# Designing a minibinder for an Acidobacteriota fibronectin type-III domain-containing protein

The target is a fibronectin type-III domain-containing protein from an Acidobacteriota bacterium.

Target sequence: MWKRIAVLAMVLGLLTPFLPAQDETKVPNKPLDLKATRRYEGATAVAVLQWRDESDNELGFEVLRSDNNQEYRVVGMVGANTTRYEDKIGKYITGAFTYKVRAFNQAGKSEDSNVVSAWF

Starting binder: SKKAAREAMKKKFQKYLKKQEEFKEAVDKKENKDDGDDDDLAFLAKAEDEFIDKLSKKMDKFLKKYSKLMKQ

Predicted structure:
């Protein structure tokens, strides 16, 4: 929502240099509607992740993966306003790979997104 | 100042992102050059995941320090 307001002000051609400050004292809102699509690049298993950014104060996002229901770990980070990540898991990979995403800033980390799985 | 600290925090995060991309690129290059057996490829994939997870944890420590400094 907040990001859409900033874009509208820019389009009107009356943009003042002032934009409302982002509230960086609060953790960001969690990402929503995380989806995963399987893809292969040769023998390399790739999970293509996409989500909806519900935050206007994030520094970036962390992508977490669980291999075969094991402990989650961060497998990638992306910057603010980024809603897509390609996880190149590896060559000749089989098994279940489960993902969640969270936004973060200097105040901390959001709640986790929904969980999605990709099976290879 | 707080502005300077905020800019330093953002610059530090960009450095972490650059390290992440450099490591992923190095692993990708090694995987393509070293068309070895399944064990070698599995070690490379695991090493990449472990490096990225450790990098994220270093970032968490930095952001926690920054957050404490910015409290009154």

All structures, and all verdicts on whether binding rises, falls or holds, are computed rather than measured.

## The two helices against the target's strands

Step 1. Are binder mutations Leu41 to Ala and Asp49 to Thr a good idea or a bad idea? In helix 2, Leu41 rests on target Lys91 and Tyr92. Asp49 forms salt bridges with target Arg65 and Arg73 but lies near the target's Asp67.

Result: A good idea; predicted affinity rises, and this variant becomes the incumbent, the design to beat. Thr49 hydrogen-bonds to Arg65 and still leans on Arg73, while Ala41 only grazes Lys91. Relieving repulsion from Asp67 may help, though neither mutation is tested alone.

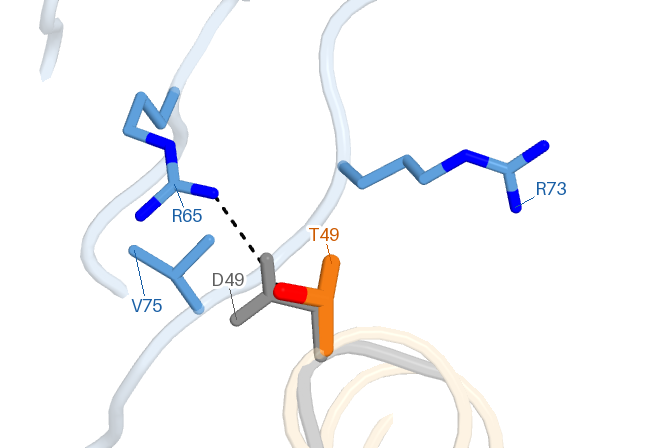
Binder Asp49 to Thr, with the old side chain gray, the new one orange, and target Arg65, Arg73 and Val75 blue. These views use one predicted model apiece and draw its polar contacts as dashes; the text counts only contacts that most of the models share.

Step 2. Is the binder predicted to hold more strongly with Ala5 to Gln and Gln20 to Leu? In helix 1, Ala5 brushes target Gln106, while Gln20 lies against target Gly76 and Met77 and hydrogen-bonds to the Met77 backbone.

Result: No, predicted binding is far weaker, and no reliable pose emerges. A leucine side chain cannot make that hydrogen bond, which may explain the loss.

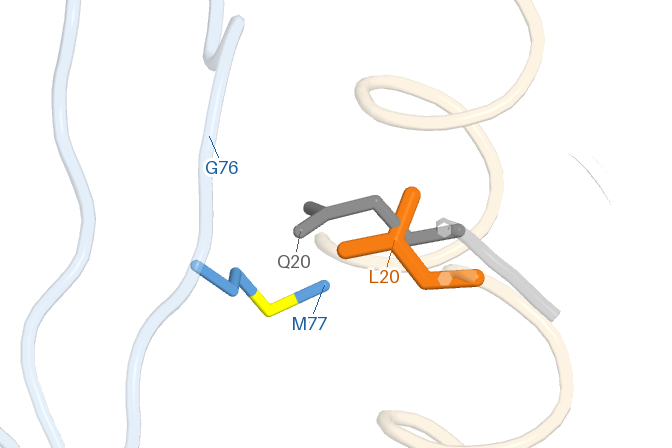
Binder Gln20 to Leu beside target Gly76 and Met77.

Step 3. Do binder Leu17 to Tyr and Asp60 to Glu improve binding, or are they a liability? Leu17, in helix 1, contacts target Met77 and Val78. Asp60, in helix 2, pairs with target Lys109 but sits near the target's like-charged Glu62.

Result: They are a predicted liability. Glu60 keeps the salt bridge, but Tyr17 reaches only Met77. The binder shifts, and its Met9 and Phe13 lose some contacts, perhaps because the tyrosine ring is too bulky here.

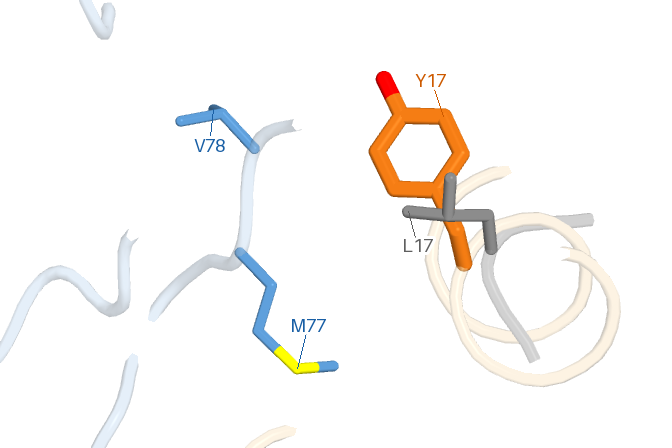
Binder Leu17 to Tyr near target Met77 and Val78, with the old binder laid onto the new pose.

Step 4. Is the binder likely to gain or lose affinity with Met9 to Asp, Phe13 to Glu, Leu17 to Ile and Ala45 to Gly? Met9 touches target Leu59 and Gln106; Phe13 covers target Leu59, Gly60, Met77 through Gly79, and Phe104. Leu17 meets target Met77 and Val78, and Ala45 skims target Ile89.

Result: It is predicted to lose a great deal, and cannot be placed with confidence. Putting two carboxylates against a largely nonpolar patch is a likely cause.

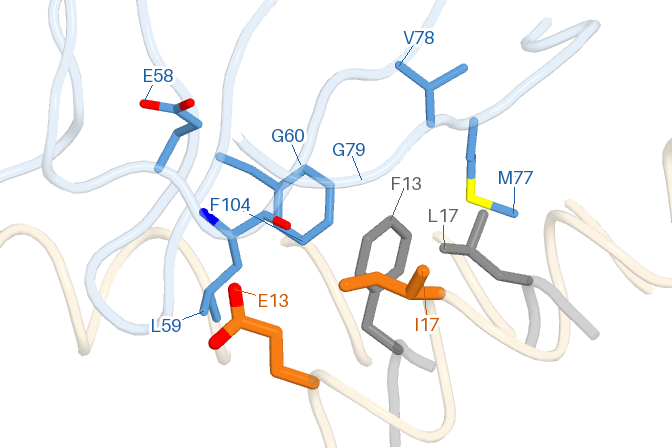
Binder Phe13 to Glu and Leu17 to Ile, overlaid on the earlier pose by target Leu59, Met77, Val78 and Phe104.

Step 5. Which way does affinity move with binder Asn32 to Asp and Leu63 to Asp? Asn32 just reaches target Lys91, and Leu63, in helix 2, rests against target Gln106 and Lys109.

Result: Sharply downward, by prediction. Asp32 has no stable partner, and Asp63 retains only Gln106. The backbone hydrogen bond from binder Glu31 to Lys91 also disappears. Aspartate probably offers too little nonpolar surface at position 63, although either mutation could contribute.

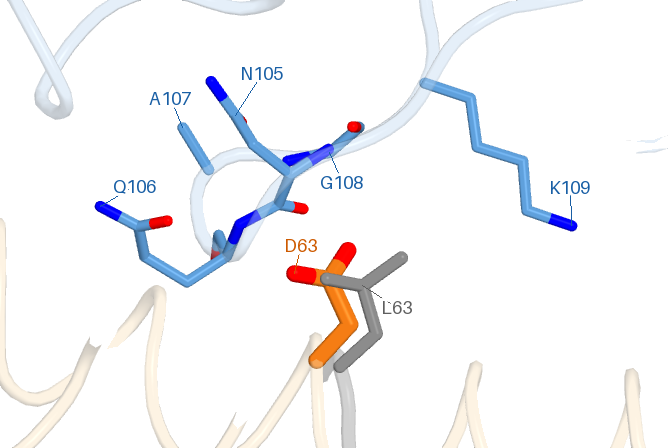
Binder Leu63 to Asp beside target Asn105 through Lys109.

Step 6. Do binder Ala5 to Glu, Gln20 to Leu, Ile52 to Leu and Asp60 to Asn help or hurt? Ala5 grazes target Gln106, Gln20 bonds to the target's Met77 backbone, Ile52 sits on target Val74 and Val75, and Asp60 pairs with target Lys109.

Result: They hurt predicted binding badly, leaving no dependable pose. Leu20 is shared with step 2, which adds to the suspicion that glutamine's hydrogen bond matters.

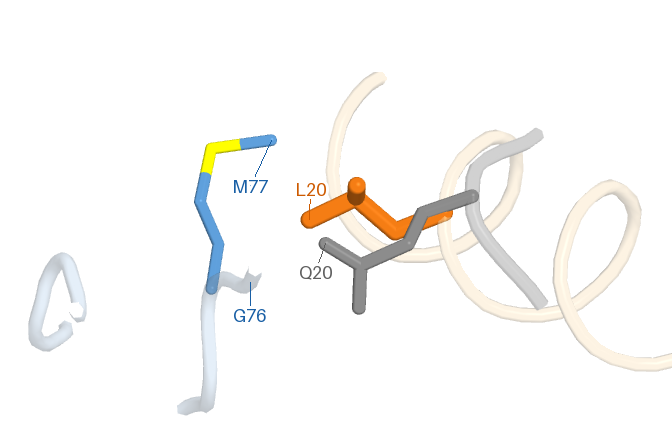
Binder Gln20 to Leu, overlaid on the earlier pose by target Gly76 and Met77.

## Around target Arg73 and Phe104

Step 7. Are binder Glu31 to Ala, Ala45 to Ser, Asp53 to Glu and Asp60 to Gln a good or bad idea? Glu31 makes a backbone hydrogen bond to target Lys91, and Ala45 skims target Ile89. Asp53 touches target Arg73 and bonds to the target's Val74 backbone. Asp60 lies close to both Lys109 and Glu62 of the target.

Result: A good idea; computed affinity rises, and all four mutations pass into the new incumbent. Ala31 keeps the backbone bond, Ser45 hydrogen-bonds to the Ile89 backbone, and Glu53 trades the Val74 bond for a salt bridge with Arg73. Gln60 gives up the Lys109 salt bridge but hydrogen-bonds to Glu62, as binder Ser56 now does too. Better polar matching plausibly outweighs a little lost packing along helix 1, though no single mutation can be credited.

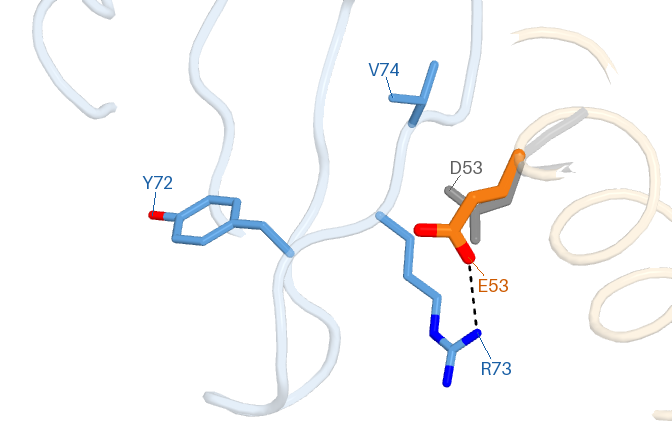
Binder Asp53 to Glu beside target Tyr72, Arg73 and Val74.

Step 8. Is stronger binding predicted with binder Phe13 to Met and Glu53 to Leu? Phe13 now rests on target Leu59 and Phe104, and Glu53 pairs with target Arg73.

Result: No, modelled binding is much weaker, with no trustworthy placement. The variant gives up both an aromatic ring and the charge that complements Arg73; either could be responsible.

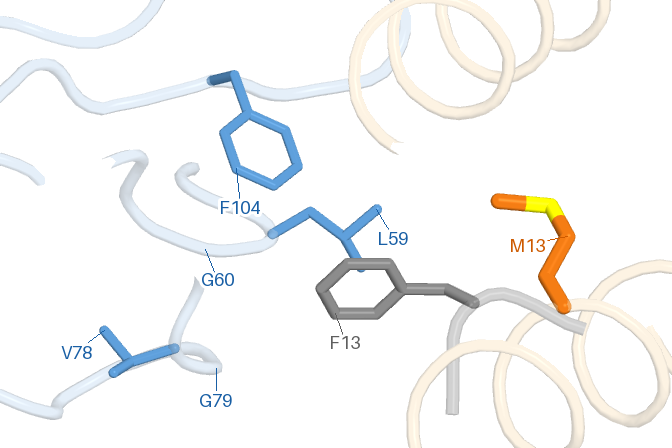
Binder Phe13 to Met, overlaid on the earlier pose by target Leu59 and Phe104.

Step 9. Are binder Lys10 to Arg and Glu53 to Leu an improvement or a liability? Lys10 makes only glancing contact with target Leu59, whereas Glu53 holds the salt bridge to target Arg73.

Result: A severe predicted liability, and the pose is uncertain. Since the change at position 10 is conservative and peripheral, losing the acid at 53 is the likelier cause.

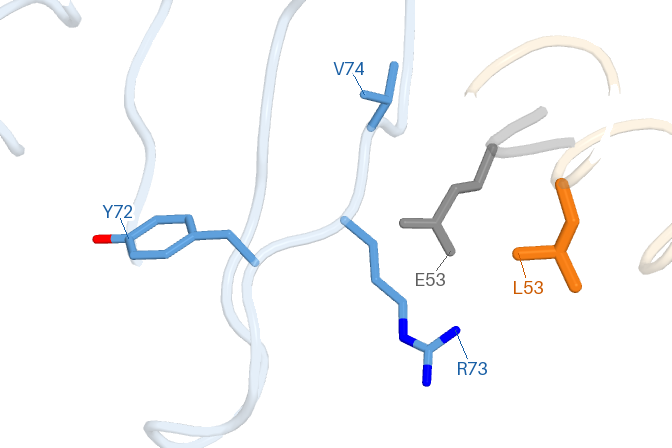
Binder Glu53 to Leu, overlaid on the earlier pose by target Tyr72, Arg73 and Val74.

Step 10. Should the binder gain or lose affinity with Glu53 to Trp and Leu63 to Met? Glu53 faces target Arg73, and Leu63 now nestles against target Leu59 and Phe104.

Result: It is expected to lose heavily, and no convincing complex forms. Tryptophan can stack on arginine but cannot form a salt bridge, and flexible methionine may fit less snugly than leucine.

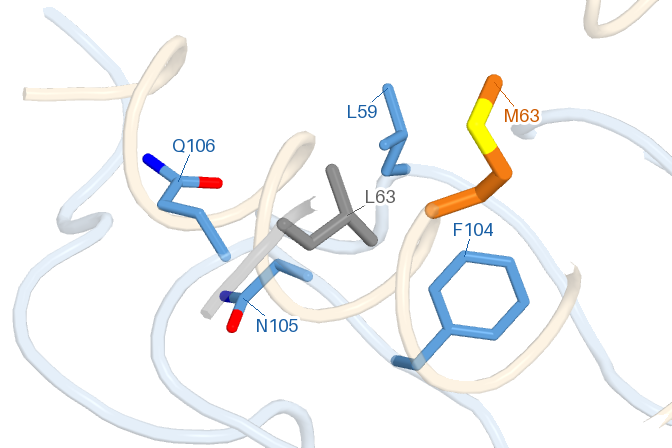
Binder Leu63 to Met, overlaid on the earlier pose by target Leu59, Phe104 and Gln106.

## Along the target strand from Val74 to Met77

Step 11. Where does affinity go with binder Phe13 to Ala, Lys24 to Leu, Ile52 to Leu and Ser67 to Gly? Phe13 covers target Leu59 and Phe104. Lys24 hydrogen-bonds to the target's Tyr85 and Val75 backbone, Ile52 touches Val75, and Ser67 bonds to the target's Gln106 backbone.

Result: Predicted affinity goes far down, with no settled pose. Removing a large ring and two hydrogen-bonding side chains probably weakens several anchors at once.

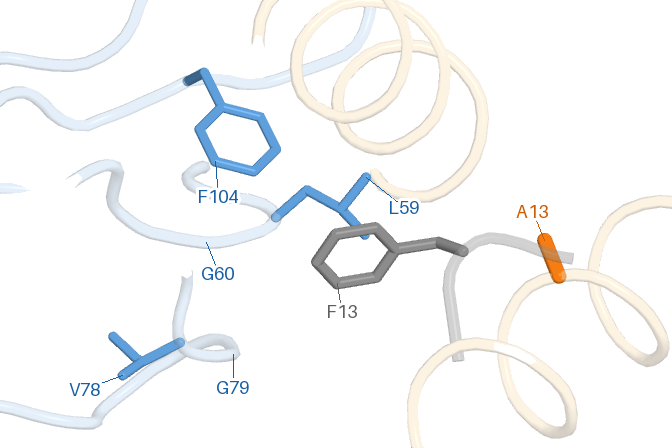
Binder Phe13 to Ala, overlaid on the earlier pose by target Leu59 and Phe104.

Step 12. Do binder Lys24 to Arg, Asp35 to Gly, Ile52 to Val and Ser56 to Lys help or hurt? Lys24 bonds to target Val75 and Tyr85, loop residue Asp35 has no lasting contact, and Ile52 meets Val75. Ser56 hydrogen-bonds to target Glu62 and touches target Val74 and Met77.

Result: They hurt computed binding greatly. Arg24 keeps Tyr85 but switches its backbone partner to target Glu86, Gly35 grazes target Lys91, and Val52 contacts target Val74 through Gly76. Lys56 loses the Glu62 bond and approaches the target's positive Arg102. Binder Glu53 also loses its salt bridge and Gln60 its hydrogen bond, suggesting that a long cation at 56 upsets the polar network.

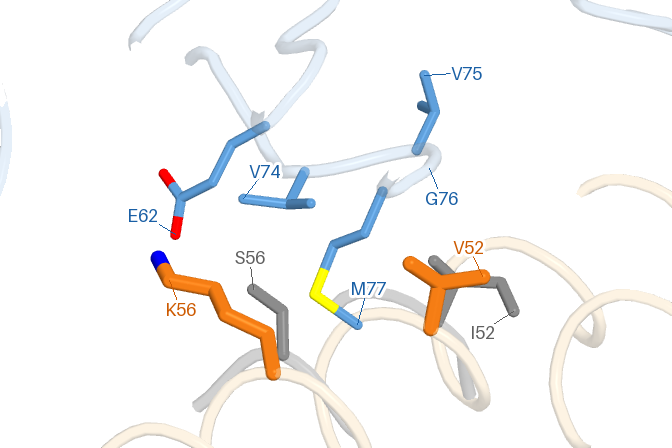
Binder Ser56 to Lys and Ile52 to Val beside target Glu62 and Val74 through Met77.

Step 13. Good idea or bad: binder Gln20 to Leu, Ala41 to Val, Glu53 to Asp and Tyr66 to Trp? Gln20 bonds to the target's Met77 backbone, while Ala41, Glu53 and Tyr66 contact target Lys91, Arg73 and Gln106, respectively.

Result: Bad; predicted binding drops steeply, and the binder's placement is unreliable. Earlier incumbents tolerate Asp53, so suspicion falls more on Leu20, though it is not isolated.

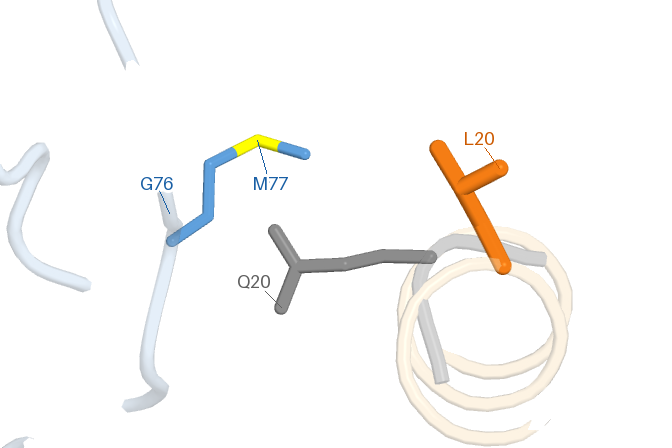
Binder Gln20 to Leu, overlaid on the earlier pose by target Gly76 and Met77.

## From target Lys91 and Tyr92 to the nonpolar patch

Step 14. Is the binder predicted to grip more tightly with Lys24 to Leu, Gly36 to Leu, Glu53 to Ile and Leu63 to Phe? Lys24 bonds to target Val75 and Tyr85, and loop residue Gly36 brushes target Tyr92. Glu53 pairs with target Arg73, and Leu63 lies on target Leu59 and Phe104.

Result: No, predicted binding is far weaker, without a credible pose. Nonpolar residues at 24 and 53 cannot supply the polar bonds, and phenylalanine may crowd position 63.

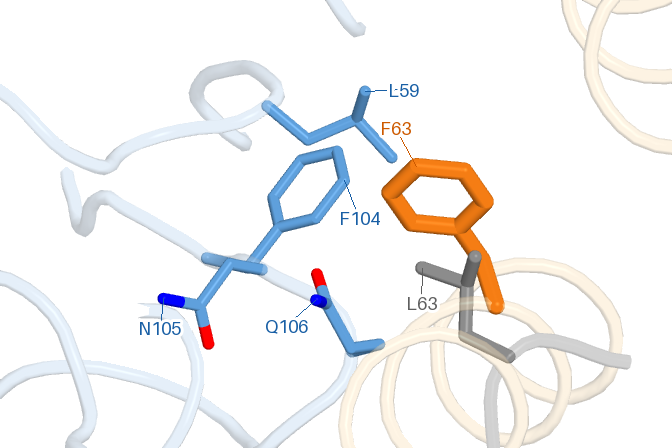
Binder Leu63 to Phe, overlaid on the earlier pose by target Leu59, Phe104 and Gln106.

Step 15. Do binder Asn32 to Gln, Asp38 to Val, Ala41 to Glu and Ser56 to Met improve binding or impair it? Asn32 grazes target Lys91, Asp38 touches target Tyr92, and Ala41 rests on Lys91. Ser56 bonds to target Glu62 beside target Val74 and Met77.

Result: They severely impair modelled binding, and no clear pose remains. As in step 12, a long side chain replaces Ser56, so space there may be limited. The other mutations could also contribute.

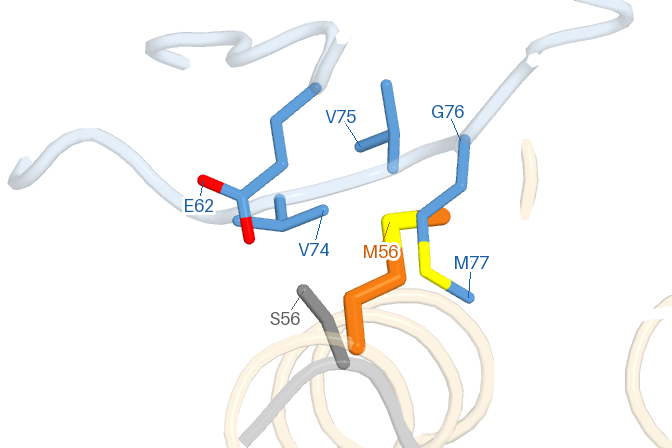
Binder Ser56 to Met, overlaid on the earlier pose by target Glu62, Val74 and Met77.

Step 16. Is affinity likely to be gained or lost with binder Phe13 to Tyr, Ile52 to Val, Leu55 to Ile and Ser56 to Ala? Phe13 contacts target Leu59 and Phe104, Ile52 and Leu55 meet target Val75 and Met77 respectively, and Ser56 bonds to target Glu62.

Result: A large loss is predicted, and the binding geometry is unresolved. Each swap looks mild, but an added ring hydroxyl, altered branching and a missing hydrogen bond may together spoil a close fit.

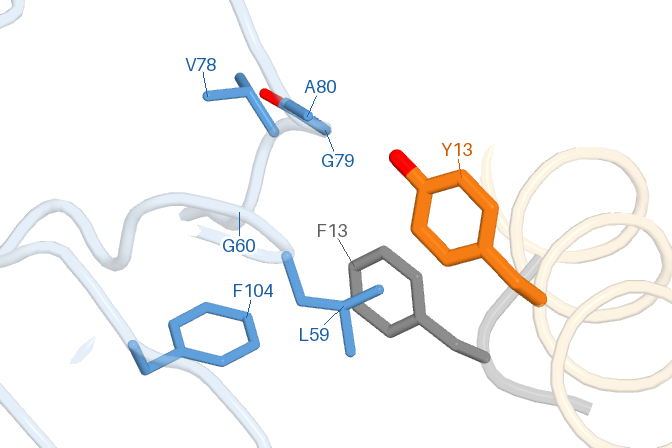
Binder Phe13 to Tyr, overlaid on the earlier pose by target Leu59, Gly79 and Phe104.

Step 17. Which way does affinity move with binder Phe13 to Val, Ala31 to Glu, Ile52 to Val and Leu55 to Val? Phe13 lies on target Leu59 and Phe104, and Ala31 makes a backbone bond to target Lys91. Ile52 touches target Val75, and Leu55 target Met77.

Result: Steeply downward in the prediction, with no assured pose. Earlier incumbents accommodate Glu31, so the three valines are likelier culprits: they offer less packing surface, and valine is a poor helix former.

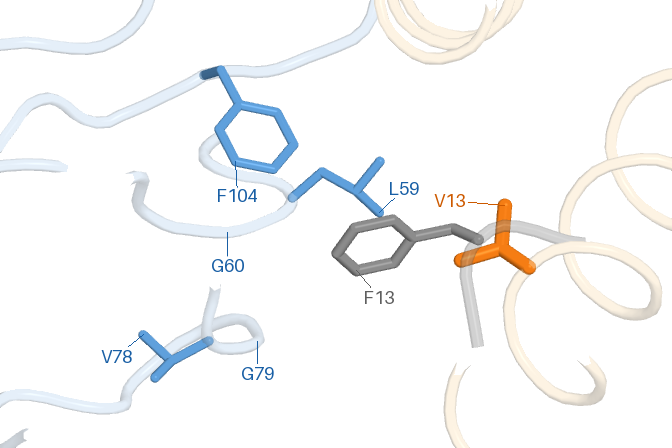
Binder Phe13 to Val, overlaid on the earlier pose by target Leu59 and Phe104.

## The whole interface

The best design is the incumbent from step 7, predicted to bind far better than the start and with a confidently modelled interface. It carries Leu41 to Ala and Asp49 to Thr from step 1, plus Glu31 to Ala, Ala45 to Ser, Asp53 to Glu and Asp60 to Gln.

Final binder: SKKAAREAMKKKFQKYLKKQEEFKEAVDKKANKDDGDDDDAAFLSKAETEFIEKLSKKMQKFLKKYSKLMKQ

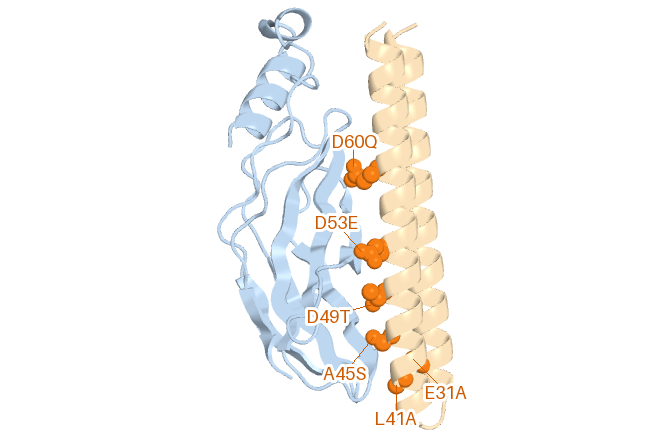
The final complex, with the target pale blue, the binder pale orange and side chains that differ from the start as orange spheres.

Because every step combines mutations, the preferences of individual positions are inferences. The predictions favor closely fitted nonpolar side chains on the target's strands: binder Phe13 and Leu63 on target Leu59 and Phe104, Leu17 and Leu55 on target Met77, and Ile52 on target Val75.

Around that core, they favor matched polar partners. Binder Gln20, Lys24, Ser45 and Ser67 hydrogen-bond to the target backbone. Thr49 meets target Arg65, an acid at 53 faces target Arg73, and small Ser56 and neutral Gln60 share target Glu62.

The predictions disfavor acids at binder positions 13 and 63, nonpolar replacements at 20, 24 and 53, and long side chains at 56. Even conservative swaps in the core call for caution, since every variant that replaces Phe13 is predicted to bind far more weakly.